# Nanobody replacements against a bacterial PIN domain-containing protein

Target sequence: MNIIIDTHIFLWLLNGPSKIDKNYLQYLENTDNNIYLSSMSMVELIIKSSIGKLKVDFDIEQAANTMGLQVMPFDSKDALQLSKLPLHHKDPFDRMIIAQTISKNYSLISDDSKFKQYTANDLKLL

Starting nanobody: EVQLQESGGGLVQAGGSLRLSCAASGRTLTAPYMGWFRQAPGKEREFVAEINRYIGNTYYADSVKGRFTISRDNAKNTVYLQMNSLKPEDTAVYYCAALRAGSEDYGYWGQGTQVTVSS

Computed backbone of the complex, before any changes:
């Protein structure tokens, strides 16, 4: 299966691995699954670092490559899907990642309980 | 799963140096920390050093600080332990280990490699 991880899951896999729910390990450790990081997660980390909300003192792309993640560009079809999402919450990066997941018909790993509201819009939340 | 294979153990005189290697295979996405533990005869296994494979942060037991250096080669998926100024007290079986995500415990272990430091 094809799986996108959200930005928080990416950060926990990097440097907080005890926080990962053990139920996600079955998906993440299965070599038949392709694991993706959205380019919008990279944008989120870069922006939050630039405004002082988060310290990012590592090379994001190199870390993703070392982890064996495929970085997925956010394209125009993903953007059009975003226009169809209801406003359950305001975080634009979360909404972009959700839209991309729906647009690609992929599955999403996230611990954010607010994402459950989008399952009515065909979000496949693991 | 992650599989770990140590190499580089052997017999060395006190004051000498030795370099251990640990090659990791399998999917390592869920194993950001790799490290070294050691166990001397009749003693409990003790932590030696660890490294975050993605970010490069390192941590050492007090007994080895300044003498041992942990490093990585991500292209080879390998972690090294450079051991300098070796003492007879460093004699042990050295185990490579990897932390499994979702746990605070090291869940992946190699077979071990013997290091013997003679007077």
């Amino acid at each position: 299966m094809n799986i996108i991880i959200d930005t928080h899951i990416f950060l926990w896999l990097l440097n907080g691995p005890s926080k990962i729910d053990k139920n996600y390990l079955q998906y993440l450790e299965n070599t038949d699954n392709n694991i993706y990081l959205s380019s919008m997660s990279m944008v989120e980390l870069i922006i939050k670092s630039s405004i002082g909300k988060l310290k990012v003192d590592f090379d994001i792309e190199q870390a993703a490559n070392t982890m064996g993640l495929q970085v997925m560009p956010f394209d125009s079809k993903d953007a059009l899907q975003l226009s169809k999402l209801p406003l359950h919450h305001k975080d634009p990066f979360d909404r972009m990642i959700i839209a991309q997941t729906i647009s690609k018909n992929y599955s999403l790993i996230s611990d954010d309980s607010k994402f459950k509201q989008y399952t009515a819009n065909d979000l496949k939340l693991l | 799963e992650v599989q770990l294979q140590e190499s580089g153990g052997g017999l060395v005189q006190a004051g000498g140096s030795l370099r251990l290697s640990c090659a990791a295979s399998g999917r390592t996405l869920t194993a950001p920390y790799m490290g070294w533990f050691r166990q001397a005869p009749g003693k409990e296994r003790e932590f030696v050093a660890e490294i975050n494979r993605y970010i490069g942060n390192t941590y050492y037991a007090d007994s080895v600080k300044g003498r041992f250096t942990i490093s990585r080669d991500n292209a080879k998926n390998t972690v090294y332990l450079q051991m300098n100024s070796l003492k007879p007290e460093d004699t042990a079986v050295y185990y490579c280990a990897a932390l499994r995500a979702g746990s605070e415990d090291y869940g992946y272990w190699g077979q071990g490699t013997q290091v013997t430091v003679s007077s």

The site on this PIN domain-containing protein is mostly helical. Target Leu13, Leu28, Ile35, Met67 and Leu69 form a hydrophobic patch, met by the nanobody's CDR1 loop. CDR2 lies against target Leu14 and Asn15, and CDR3 reaches target Pro17 and Glu29. Numbering is sequential along each chain and follows no antibody scheme.

All structures are modeled, so every binding effect is a prediction, not a measurement. Each variant is compared with the reference, the best design so far.

## Variant 1: asparagine in place of Thr30, histidine in place of Tyr33

Predicted binding after these CDR1 replacements is far worse than that of the starting design, which remains the reference. Binder Thr30 rests against target Leu25 and Leu28 and hydrogen-bonds to Glu29, while binder Tyr33 bonds to target Asn15 and touches Pro17. Asparagine lacks threonine's methyl group and histidine has less reach than tyrosine. Either could matter, but the variant yields no reliable pose to inspect.

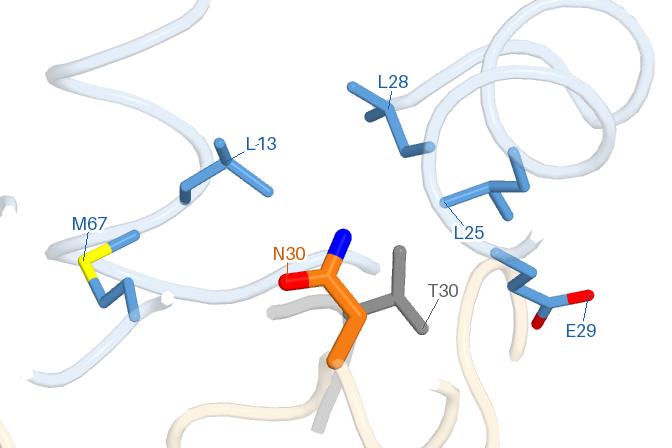
Asparagine (orange) in place of Thr30 (gray), with target residues including Leu25, Leu28 and Glu29 in blue. Here and below, any dashes link polar atoms that lie close in one sampled model; the text goes by what most predictions agree on, which may be fewer bonds.

## Variant 2: proline in place of Arg100, glutamine in place of Gly102

Once these CDR3 replacements are made, the modeled interaction is severely undermined, and both are dropped. In the reference, binder Arg100 forms a salt bridge with target Glu29, and binder Gly102 bonds backbone to backbone with target Pro17. Proline removes the charge, and both replacements could restrict the loop's shape. The variant cannot be placed with confidence, and the two effects are not separated.

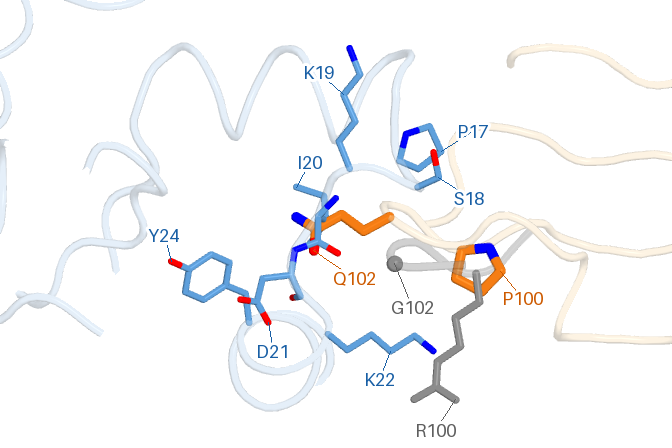
Proline in place of Arg100 and glutamine in place of Gly102, laid onto the earlier pose near target Pro17, Ser18 and Lys22.

## Variant 3: tyrosine in place of Asn52

For this CDR2 variant, binding is expected to deteriorate sharply, so the reference stands. The small amide of binder Asn52 hydrogen-bonds to target Asn15 and the backbone of Leu14. A bulky ring probably cannot fit the same polar niche, although no dependable pose is available to confirm this.

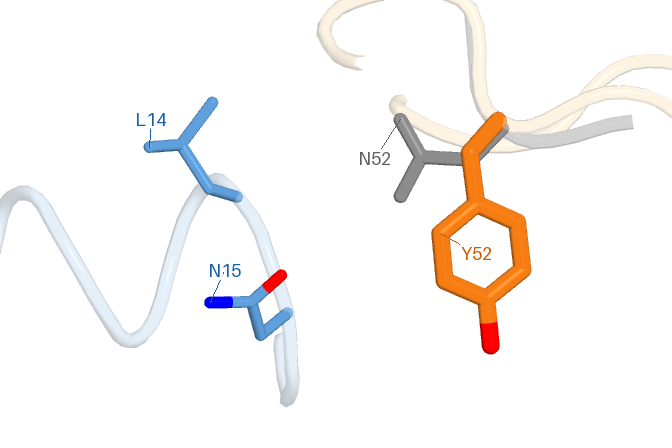
Tyrosine in place of Asn52, beside target Leu14 and Asn15.

## Variant 4: aspartate in place of Glu104

Computed binding after this CDR3 replacement is better than that of the reference. Binder Glu104 only grazes target Ser18, whereas aspartate hydrogen-bonds to it. The charge is unchanged, so the gain plausibly comes from a shorter, less flexible side chain that positions the carboxylate better. This variant becomes the reference.

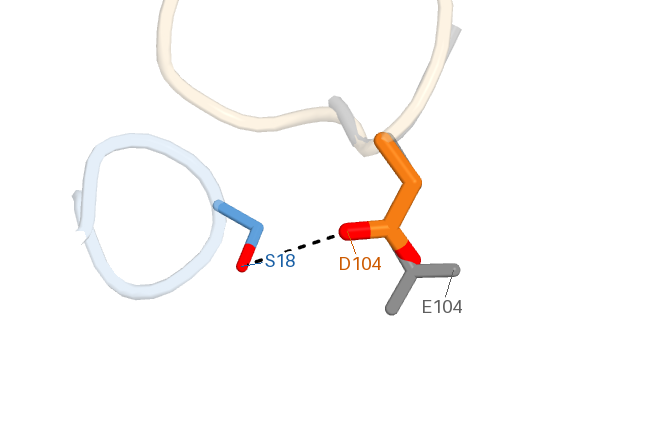
Aspartate in place of Glu104, beside target Ser18.

## Variant 5: isoleucine in place of Thr28

With this CDR1 replacement, the predicted interaction is preserved about as in the reference. Binder Thr28 brushes target Thr66, and isoleucine adds only a glancing contact with target Met67. The position seems too peripheral to bury the added hydrophobic surface. Threonine stays.

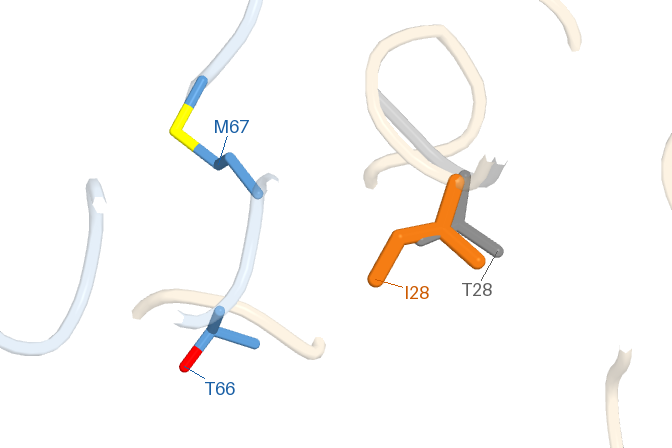
Isoleucine in place of Thr28, near target Thr66 and Met67.

## Variant 6: isoleucine in place of Tyr54, lysine in place of Arg100

For this variant, predicted binding deteriorates, and neither replacement is kept. In CDR2, isoleucine retains tyrosine's contacts with target Leu14, Thr66 and Met67 and adds Ala63. Binder Pro32 also gains target Leu14. In CDR3, however, lysine hardly reaches target Glu29, and the salt bridge disappears. Losing that bridge, the aromatic ring or both may outweigh the added packing.

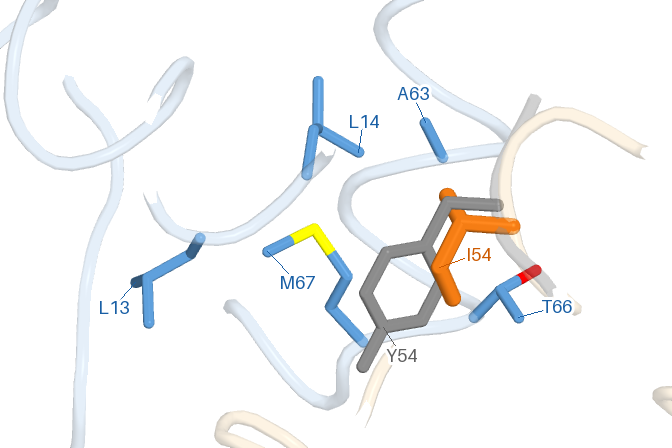
Isoleucine in place of Tyr54, with target Leu14, Ala63, Thr66 and Met67.

## Variant 7: tyrosine in place of Asn52, with binder Asp104 present

Modeled binding after this replacement is far worse than that of the reference, and asparagine stays. Again the amide that bonds to target Leu14 and Asn15 is removed, and no credible pose emerges. The added CDR3 hydrogen bond apparently cannot compensate.

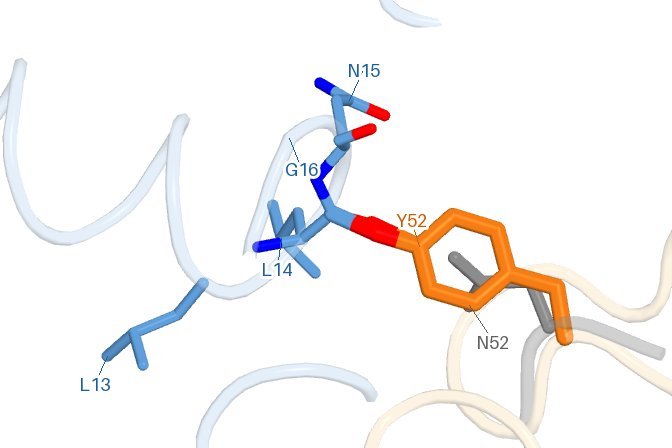
Tyrosine in place of Asn52, along target Leu13 to Gly16.

## Variant 8: isoleucine in place of Pro32

Once this CDR1 replacement is made, the computed interaction is greatly weakened, so proline is retained. Binder Pro32 sits against target Pro17. Isoleucine is also nonpolar, which suggests that proline's compact shape or its hold on the backbone matters. The variant's placement is too uncertain to tell which.

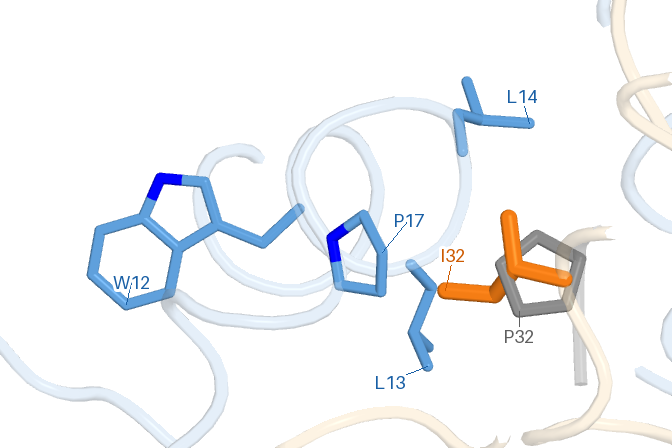
Isoleucine in place of Pro32, near target Leu13, Leu14 and Pro17.

## Variant 9: glycine in place of Leu29

For this CDR1 variant, binding is predicted to fall steeply, and the reference is unchanged. Binder Leu29 nestles among target Leu13, Leu28, Ile35, Met67 and Leu69. Glycine offers no side chain, presumably leaving this patch uncovered and loosening the loop. The model finds no convincing bound arrangement.

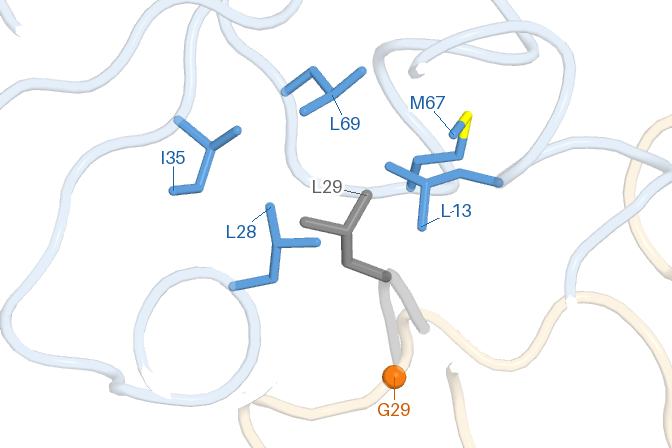
Glycine in place of Leu29, laid onto the earlier pose with target Leu13, Leu28, Ile35, Met67 and Leu69.

## Variant 10: asparagine in place of Tyr54, tyrosine in place of Ile55

Expected binding after these CDR2 replacements is far below that of the reference, and both are discarded. Binder Tyr54 covers target Leu14, Thr66 and Met67, while binder Ile55 meets target Leu14, Asn15 and Phe58. A small polar amide may suit the first surface poorly, and a large ring may crowd the second. Without a trustworthy pose, both explanations remain open.

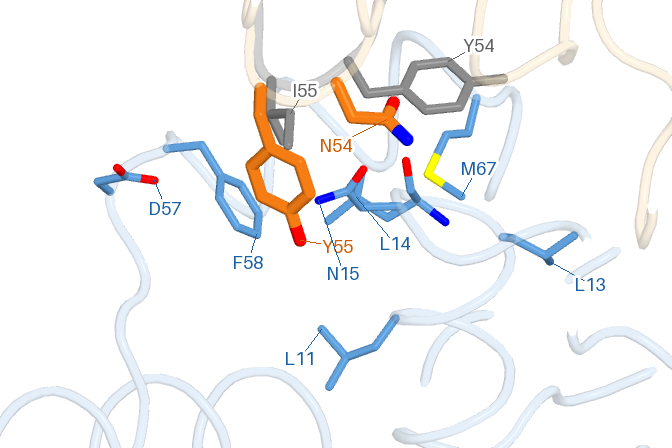
Asparagine in place of Tyr54 and tyrosine in place of Ile55, laid onto the earlier pose near target Leu14, Phe58 and Met67.

## Variant 11: leucine in place of Asp104

With this CDR3 replacement, the predicted interaction is badly undermined, and aspartate stays. Leucine's side chain cannot hydrogen-bond to target Ser18, and the variant has no well-defined pose. Together with the glutamate comparison, this suggests a preference for a short hydrogen-bond acceptor.

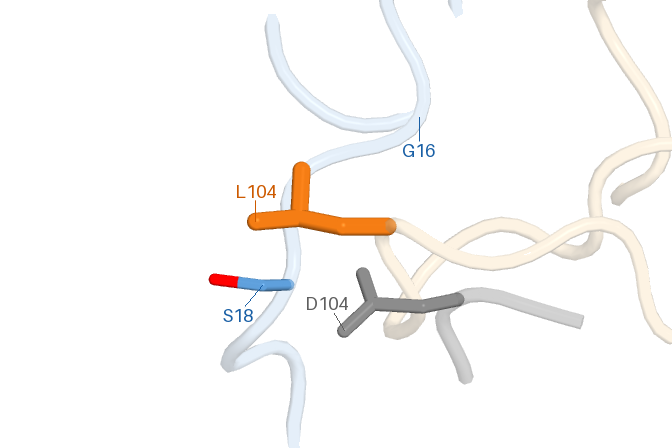
Leucine in place of Asp104, near target Gly16 and Ser18.

## Variant 12: methionine in place of Leu29, threonine in place of Tyr54

For this variant, modeled binding deteriorates, so the reference holds. Methionine keeps target Ile35, Met67 and Leu69 but loses Leu13 and Leu28, perhaps because an unbranched chain fills the patch less well. Threonine keeps target Leu14 and Met67 and trades Thr66 for Ala63, with less surface to offer than a ring. Either replacement could account for the decline.

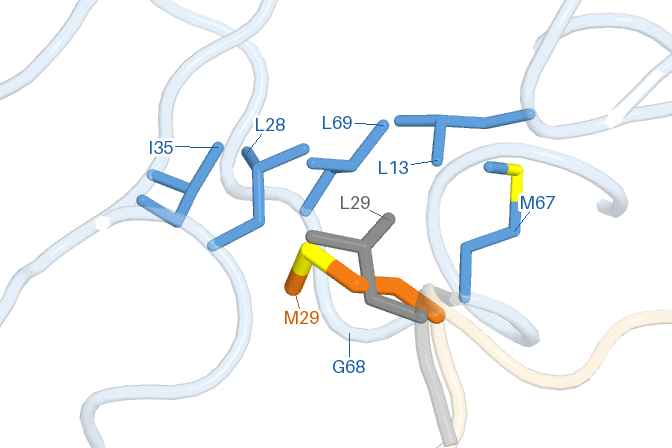
Methionine in place of Leu29, among target Leu13, Leu28, Ile35, Met67 and Leu69.

## Variant 13: isoleucine in place of Ala31

Predicted binding after this CDR1 replacement is better than that of the reference, and isoleucine is carried forward. Neither side chain touches the target consistently, although binder Arg100 gains contact with target Leu25. An indirect effect on loop shape is possible, but the contacts do not establish a cause.

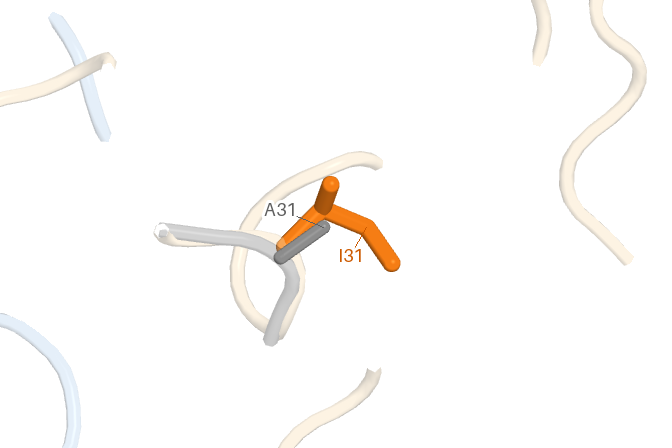
Isoleucine in place of Ala31, with no target residue close enough to draw.

## Variant 14: phenylalanine in place of Leu99, methionine in place of Gly102

Once these CDR3 replacements are made, the computed interaction is strengthened, and both enter the reference. Phenylalanine lies against target Pro17, as leucine does. Methionine gives up glycine's backbone bond to that proline and extends along target Lys22, Leu25 and Gln26.

Contacts shift elsewhere too. Binder Thr30 and Tyr54 gain target Leu13, and binder Ala101 gains a backbone hydrogen bond to target Ser18. Binder Thr30, Ile55 and Arg100 lose their packing against target Leu28, Asn15 and Leu25, respectively. Covering more helical surface could explain the improvement, but neither replacement is tested alone.

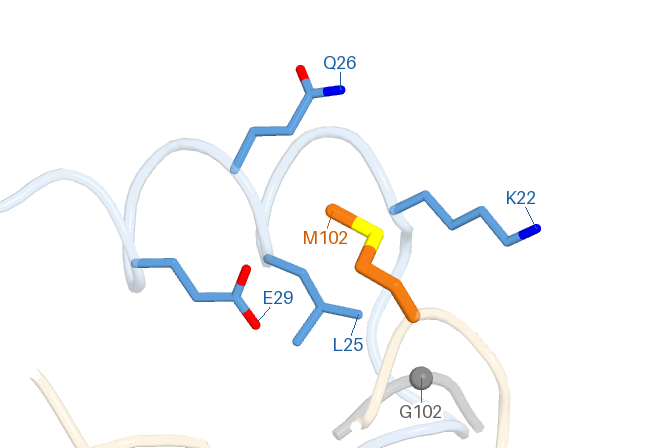
Methionine in place of Gly102, with the old binder laid onto the new pose beside target Lys22, Leu25, Gln26 and Glu29.

## Variant 15: phenylalanine in place of Tyr54

For this CDR2 variant, binding is expected to persist essentially unchanged, and tyrosine stays. Both rings contact target Leu13, Leu14, Thr66 and Met67, so the hydroxyl appears dispensable. Binder Tyr33 and Asn52 gain hydrogen bonds with target Asn15, without an evident net benefit.

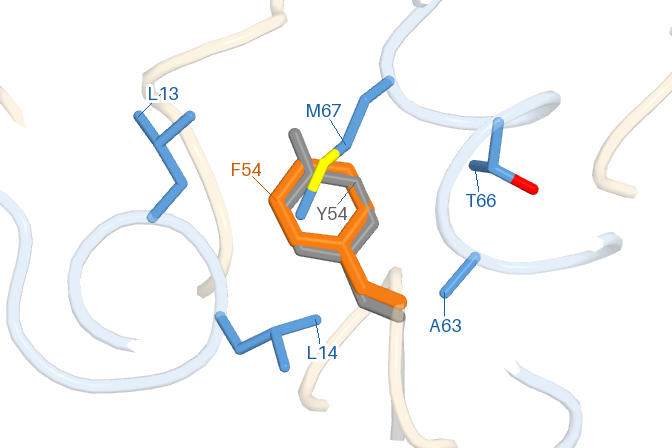
Phenylalanine in place of Tyr54, with target Leu13, Leu14, Thr66 and Met67.

## Variant 16: tyrosine in place of Leu29

Modeled binding after this CDR1 replacement is far worse than that of the reference, so leucine stays. Tyrosine keeps target Ile35, Met67 and Leu69 and bonds to the backbone of Gly68, but like methionine it loses target Leu13 and Leu28. Binder Thr30 regains target Leu28, and binder Tyr33 bonds to the backbone of target Asn15. These additions apparently cannot offset a poorer fit to the hydrophobic patch.

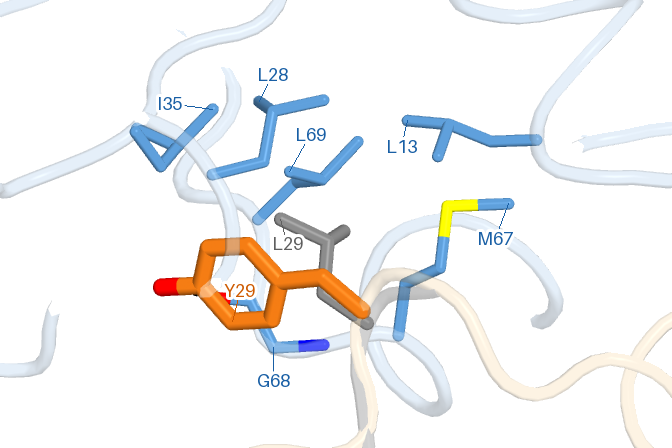
Tyrosine in place of Leu29, with target Leu13, Leu28, Met67 and Gly68.

## The final design

Variant 14 is the best overall, with predicted binding far better than at the start. It carries isoleucine in place of Ala31, phenylalanine in place of Leu99, methionine in place of Gly102 and aspartate in place of Glu104.

Final nanobody: EVQLQESGGGLVQAGGSLRLSCAASGRTLTIPYMGWFRQAPGKEREFVAEINRYIGNTYYADSVKGRFTISRDNAKNTVYLQMNSLKPEDTAVYYCAAFRAMSDDYGYWGQGTQVTVSS

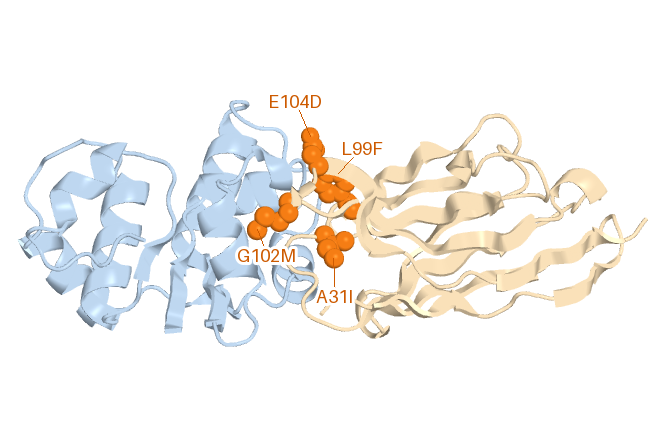
The final complex, with the target pale blue, the binder pale orange and side chains that differ from the start as orange spheres.

## What this target wants from a binder

The predictions favor well-fitted hydrophobic side chains with compact polar groups nearby. Binder position 29 does best with leucine, which spans the patch from target Leu13 and Leu28 to Met67. Position 54 accepts tyrosine or phenylalanine against target Leu14 and Met67. Nonaromatic residues there fare worse, though always alongside a second replacement.

In CDR3, the models favor Asp104 facing target Ser18, and binder Phe99 and Met102 as a pair against target Pro17 and the helix around Leu25. In CDR1, they favor keeping Pro32 and, for unclear reasons, adding Ile31. Binder Arg27, never varied, bonds to the target backbone, while binder Thr30, Tyr33 and Asn52 bond to target Glu29, Asn15 and Leu14, respectively. The salt bridge from binder Arg100 is absent from the final interface, so it may not be essential.

The predictions argue against glycine or tyrosine at binder position 29, isoleucine at 32, tyrosine at 52 and leucine at 104. At these positions, fit appears to matter more than added bulk or hydrophobicity.